User: The target is an exonuclease domain-containing protein from Dialister.

Target sequence: MNKSDILVLDTETTGFLGDAELLQVSILDGQGQVLMNEYFKPDHTVSWPGAMAVNHITPAMVADKPSIGERKEAISHLLRHARIVVGYNIFFDLKMLRQNGVFVPGRRQLRAIDLMGPFSDRYGKEKNLPLNQYGHYRYQKLITCAGYYGYEGSAWHDSLEDTRATLFCFWKMVEDGTVIL

Starting minibinder: MSEEEKEEIFEKLEELQIIAYKILEKMLDNFPSMTIEEFEENIKILEELKEIFQNNQTPDYEVVGSTMYEMIYVFDALIEMLKERIKELKKQ

Computed backbone of the complex, before any changes:
Amino acid sequence: MNKSDILVLDTETTGFLGDAELLQVSILDGQGQVLMNEYFKPDHTVSWPGAMAVNHITPAMVADKPSIGERKEAISHLLRHARIVVGYNIFFDLKMLRQNGVFVPGRRQLRAIDLMGPFSDRYGKEKNLPLNQYGHYRYQKLITCAGYYGYEGSAWHDSLEDTRATLFCFWKMVEDGTVIL
Amino acid sequence: MSEEEKEEIFEKLEELQIIAYKILEKMLDNFPSMTIEEFEENIKILEELKEIFQNNQTPDYEVVGSTMYEMIYVFDALIEMLKERIKELKKQ
Repeated sequence: MNKSDILVLDTETTGFLGDAELLQVSILDGQGQVLMNEYFKPDHTVSWPGAMAVNHITPAMVADKPSIGERKEAISHLLRHARIVVGYNIFFDLKMLRQNGVFVPGRRQLRAIDLMGPFSDRYGKEKNLPLNQYGHYRYQKLITCAGYYGYEGSAWHDSLEDTRATLFCFWKMVEDGTVIL
Repeated sequence: MSEEEKEEIFEKLEELQIIAYKILEKMLDNFPSMTIEEFEENIKILEELKEIFQNNQTPDYEVVGSTMYEMIYVFDALIEMLKERIKELKKQ
């Protein structure tokens, strides 16, 4: 497997439901080369104060950016030419991409690897944390995962930096067997 | 767990998300006029919502469960905003 066939991806959105729109997409390859770090102006949403409290992306910051419709083919192209896509809570990001018109290949072509679930299980077992009502360990934030593996980045509210931390954790988790390639 | 049981959990979790969004929207609308006591009460509500959402986190194939994770960031960010506002008001 060539590391350039692996993508690490993060999105920022206006919200979390079926009307949510993309604000930012950051994509690295498996070697850390930046393939995309782009902002988008939503087609419909004019304010997103809940999401903005987290992602710090204001309407003013994206007012002059292209729509996702103008850029979705570039994203779809990257996904069609990859073999693996990695993220922290990746299935949320893939859902957001699809509902904004990005083509995401099916499982037979593109393998999605989530880091959040496997890390949270490892961490919860190691720390003897309680299980929730469905028998699952609580999900741990990316910053906890990054700290666990020794990542020393400093810009935790930046999508590109989060993607770099995710890539770092990915290779550590492959090395320690938490993720199997 | 049967497919019917999974679907029922999905519907419950979707309802929780909708309720949480309505609570957050009202809280943000009222933010400029809250008293210190109201800020403190809303911090407790946010902490309770956070606990509820963490206790309902499900595997990744359930997008609703994945959203239960994302909402934690919103709850934490709003708790910090309310705490900062209390500090500002107490200085006056």

Expert: All structures and effects here are predicted, and none rests on measured binding.

User: What does the binder substitution D60K do?

Expert: It is predicted to be harmless but no help, so the starting design remains the incumbent. Neither side chain makes steady contact with the target from this loop position, which may be why reversing the charge matters little.

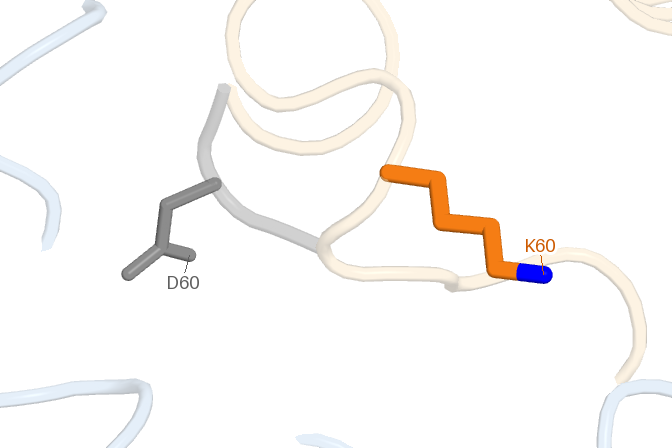
D60K with the old binder laid onto the new pose, old side chain gray and new orange; no target residue (blue in close-ups) is near enough to draw. Dashes in these pictures mark polar contacts in a single prediction; only those that persist from model to model count as bonds in the text.

User: And N56A, in helix 2?

Expert: Computed binding stays about level, and the incumbent stands. N56 hydrogen-bonds to the target's Q133, while alanine only grazes N132, Y134 and Y139. New hydrogen bonds from the binder's Q54 and Q57 may compensate.

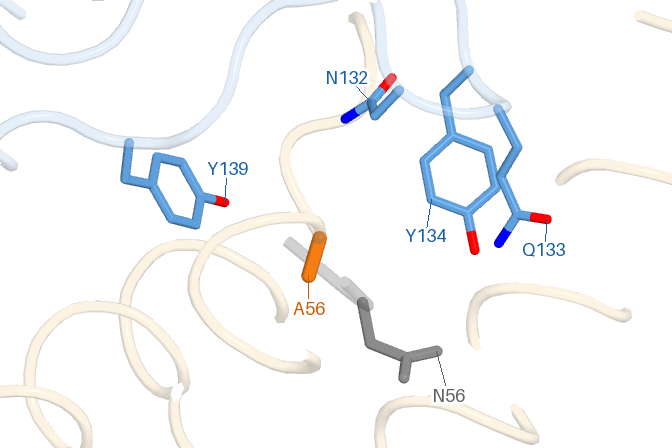
N56A beside target N132, Q133, Y134 and Y139.

User: What about D76Y, in helix 3?

Expert: This mutant scores below the incumbent. D76 forms a salt bridge with the target's K141. Tyrosine can lie against that lysine but cannot pair with its charge, the likely cause of the drop.

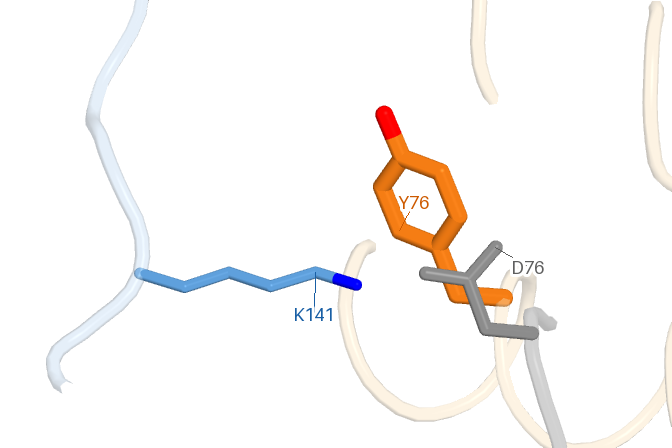
D76Y with target K141.

User: How do L28Y, P59N and S66A fare together?

Expert: They are expected to reduce affinity. In helix 1, Y28 keeps leucine's contact with target P49 and hydrogen-bonds to the G50 backbone. In the loop, N59 stays against target H136 and bonds to Y139. In helix 3, A66 loses serine's side-chain bond to target N89 but keeps the backbone one and meets F92. These contacts do not explain the decline or single out a culprit.

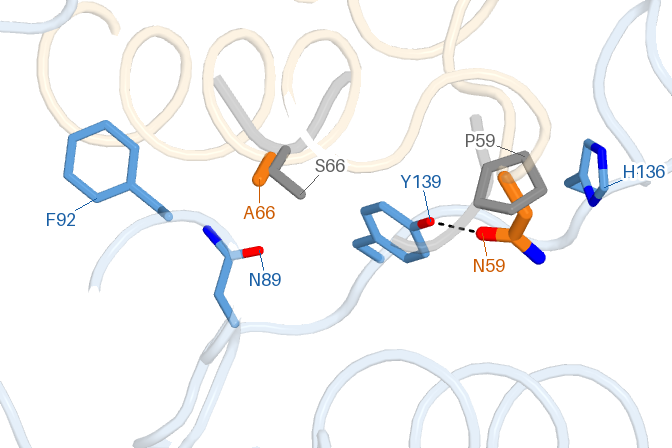
S66A and P59N with target N89, F92, H136 and Y139.

User: What happens with Y21E, in helix 1?

Expert: No real change in affinity is expected, and it is not kept. Y21 hydrogen-bonds to the backbone of target F16 and rests on L17, whereas glutamate hardly reaches either. Those contacts appear dispensable.

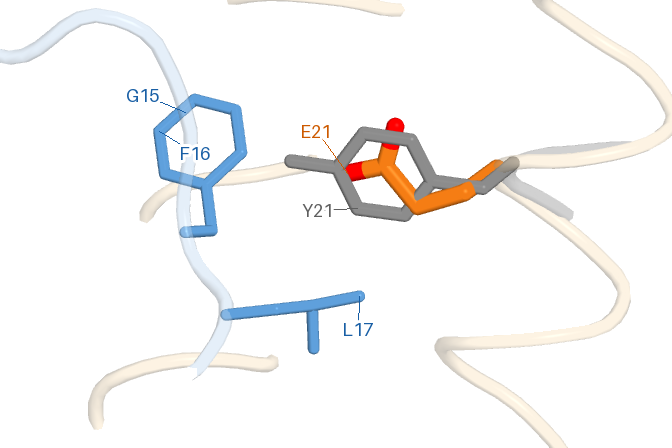
Y21E near target G15, F16 and L17.

User: And Y69L, in helix 3?

Expert: Computed binding goes down. Y69 nestles among the target's Y88, N89, M116, Y139 and K141, and leucine retains only M116 and Y139. The binder's E51 and Q54 also lose hold of target R138. A smaller, branched side chain probably fills this site less well than a flat ring.

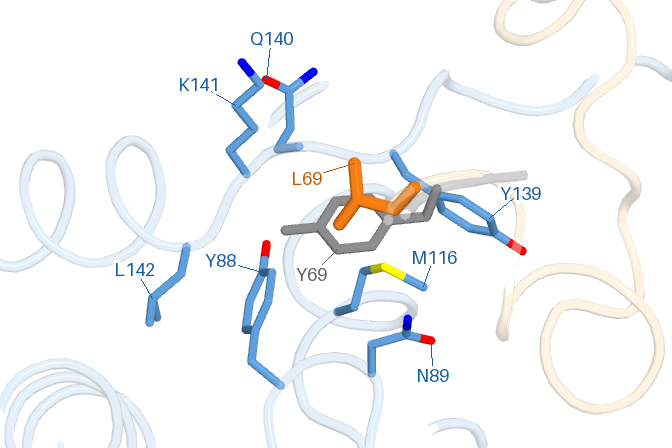
Y69L amid target Y88, N89, M116, Y139, Q140, K141 and L142.

User: What if Y21I, L28K and E70D are combined?

Expert: The mutant scores far below the incumbent. I21 still touches target L17 but cannot hydrogen-bond to F16, and K28 still meets P49. In helix 3, D70 keeps glutamate's contacts with target F16, F92 and N89, while the binder's Y69 slips off Y88. So little changes that the contacts leave the large drop unexplained, and no single substitution can be blamed.

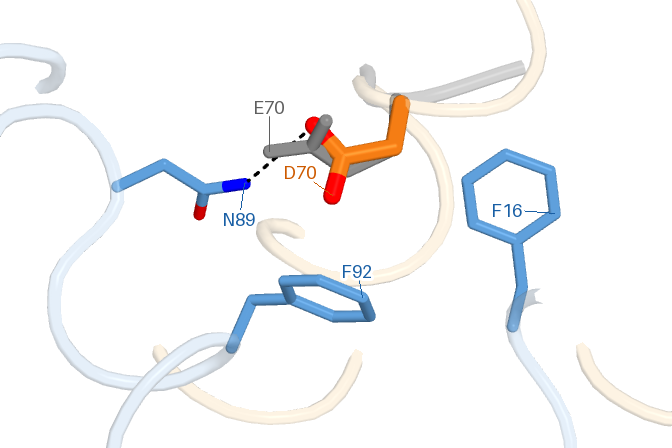
E70D with target F16, N89 and F92.

User: How about N55D with S66A?

Expert: The pair is expected to enhance affinity and becomes the incumbent. In helix 2, D55 keeps asparagine's contacts with target Q133 and adds a hydrogen bond through its own backbone, while its negative charge may suit nearby R138. A66 again trades a side-chain bond to target N89 for contact with F92. Either or both could be responsible.

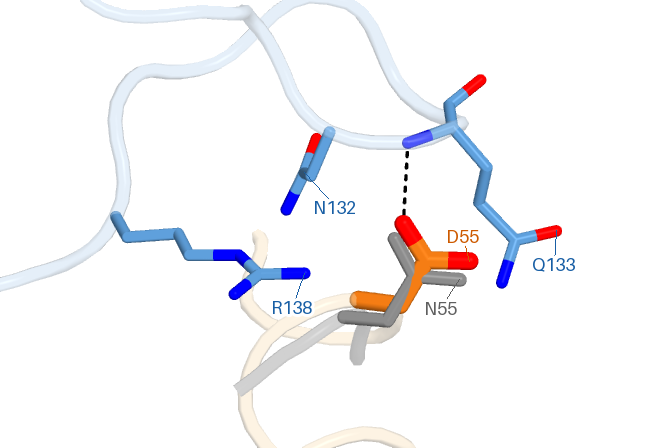
N55D beside target N132, Q133 and R138.

User: From there, what do D55Q and V63Y do?

Expert: Together they are predicted to be harmful. Q55 preserves the hydrogen bonds to target Q133 and touches N132, but carries no charge. In helix 3, V63 leans on target K95, whereas the bulkier tyrosine finds no steady partner. Losing either the charge or that contact might account for it.

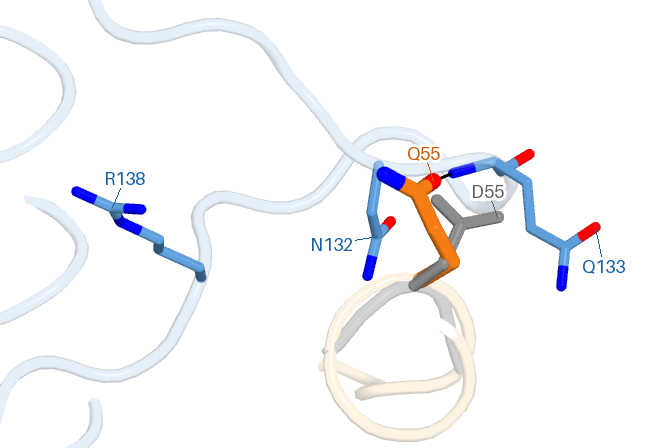
D55Q beside target N132, Q133 and R138.

User: And T67I alone, in helix 3?

Expert: It is inferior by the score. In the incumbent, T67 touches target F16 and hydrogen-bonds to K95. Isoleucine lies against F92 and K95 instead, with no hydroxyl to offer. A small polar side chain seems better suited to this spot between aromatic rings and a lysine.

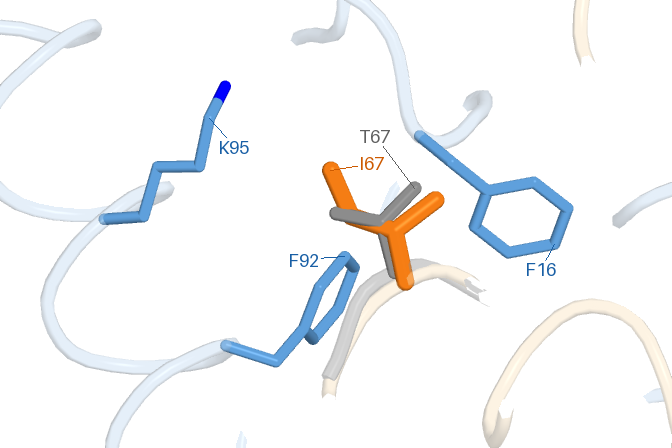
T67I with target F16, F92 and K95.

User: What comes of L28F, Y69F and M71F?

Expert: Computed binding goes up, making this mutant the incumbent. F28 extends leucine's contact with target P49 to G50 and A53. F69 gives up target N89, keeps M116 and Y139, and gains Q140 and K141. In helix 3, F71 meets target F16 as methionine does. Broader nonpolar packing is a plausible reason, though the credit cannot be divided.

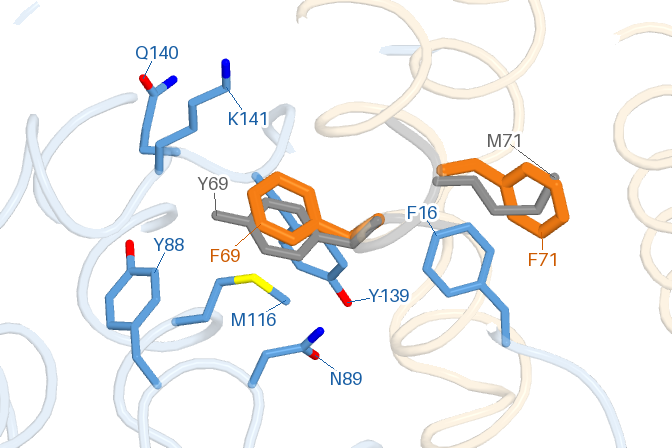
Y69F and M71F with target F16, Y88, N89, M116, Y139, Q140 and K141.

User: What about Y21H with E51Q?

Expert: The mutant scores about even with the incumbent and is not carried forward. Histidine rests on target L17 just as tyrosine does. In helix 2, Q51 forfeits glutamate's salt bridge to target R138, which suggests that this particular bridge is not essential.

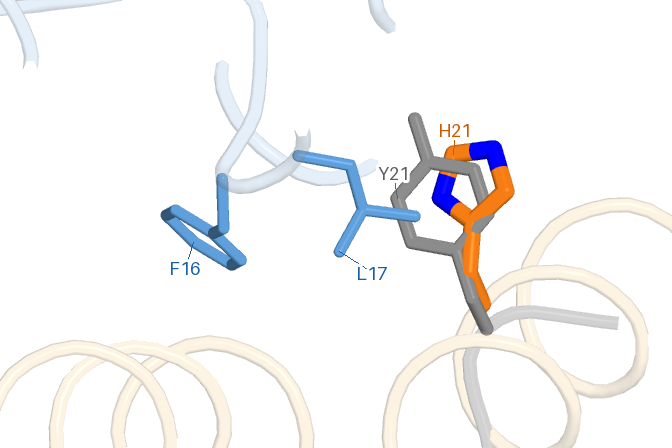
Y21H near target F16 and L17.

User: And Q57S, in the loop?

Expert: It is predicted to be helpful and joins the incumbent. Serine stays against target Y139 but loses glutamine's hydrogen bonds to N132 and Y139. Meanwhile the binder's P59 gains contact with Y139, D60 meets Y134, and Y61 hydrogen-bonds to Y134. The smaller side chain may let the loop settle against these tyrosines.

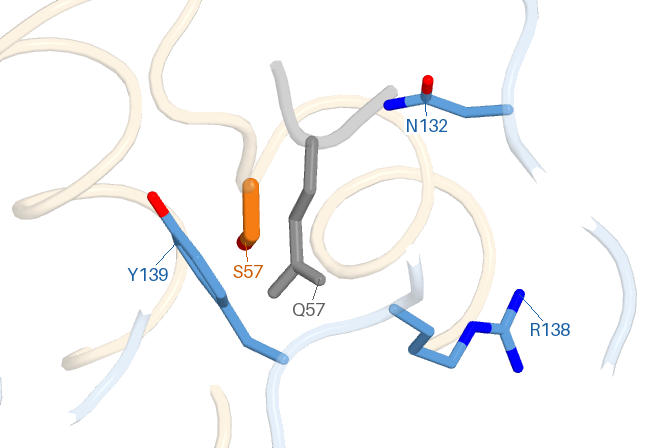
Q57S with target N132, R138 and Y139.

User: How do I9V, T58H and Y73K fare?

Expert: They are expected to reduce affinity. In helix 1, V9 touches target Y134, where isoleucine has no steady contact. In the loop, H58 swaps threonine's hydrogen bond to target N132 for contact with Y134 and H136. In helix 3, K73 keeps target V54 but loses K141, whose charge may repel it. The binder also loses a salt bridge from D55 to R138 and the new contacts of P59 and D60, so the cause is uncertain.

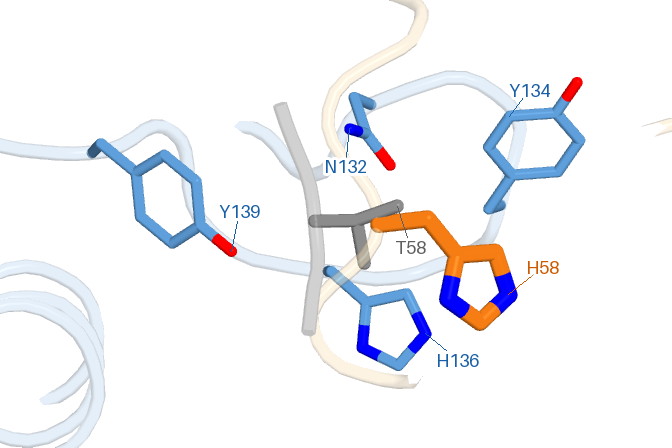
T58H among target N132, Y134, H136 and Y139.

User: And E70Q with Y73K?

Expert: This mutant is inferior by the score. Q70 remains against target F16 and F92 but loses the hydrogen bond to N89. K73 leaves target K141 and only brushes V54, and the binder's D55 again loses its bridge to R138. Both mutants carrying Y73K decline, which casts suspicion on it, though it never appears alone.

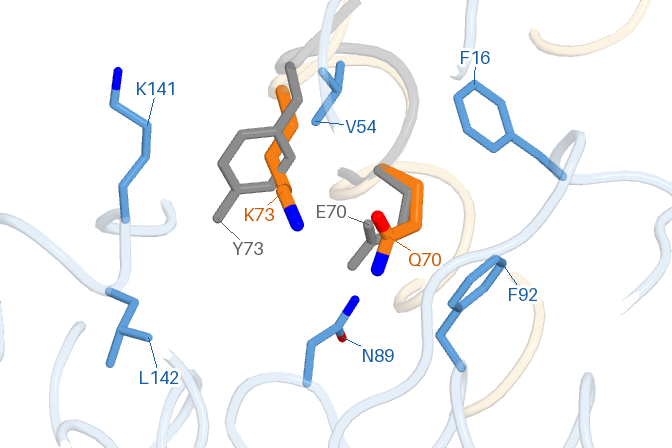
E70Q and Y73K with target F16, V54, N89, F92, K141 and L142.

User: Which design is best overall?

Expert: The incumbent carrying L28F, N55D, Q57S, S66A, Y69F and M71F, which scores far above the start and has a confidently predicted interface.

Its sequence: MSEEEKEEIFEKLEELQIIAYKILEKMFDNFPSMTIEEFEENIKILEELKEIFQDNSTPDYEVVGATMFEFIYVFDALIEMLKERIKELKKQ

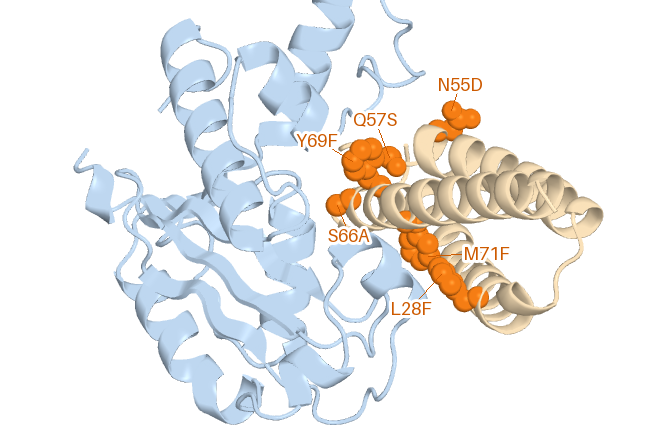
The final complex, target pale blue and binder pale orange, with side chains that differ from the start as orange spheres.

User: What does this target want from a binder?

Expert: The predictions favor an interface carried largely by helix 3. Single substitutions support an aromatic ring at binder position 69 against target M116 and Y139, an acid at 76 facing K141, and threonine at 67. They also favor a small serine at 57, with the following loop lying along target Y134, H136 and Y139.

Evidence from combined substitutions is less certain. It favors D55 near target R138, A66 and E70 at N89, V63 against K95, F71 on F16, Y73 on V54 and K141, and F28 over P49, G50 and A53. Binder positions 21, 51, 56 and 60 look tolerant in the settings tried.

The predictions argue against leucine at 69, isoleucine at 67, tyrosine at 76, the combination of Y21I, L28K and E70D, and, more tentatively, lysine at 73 beside the target's own K141.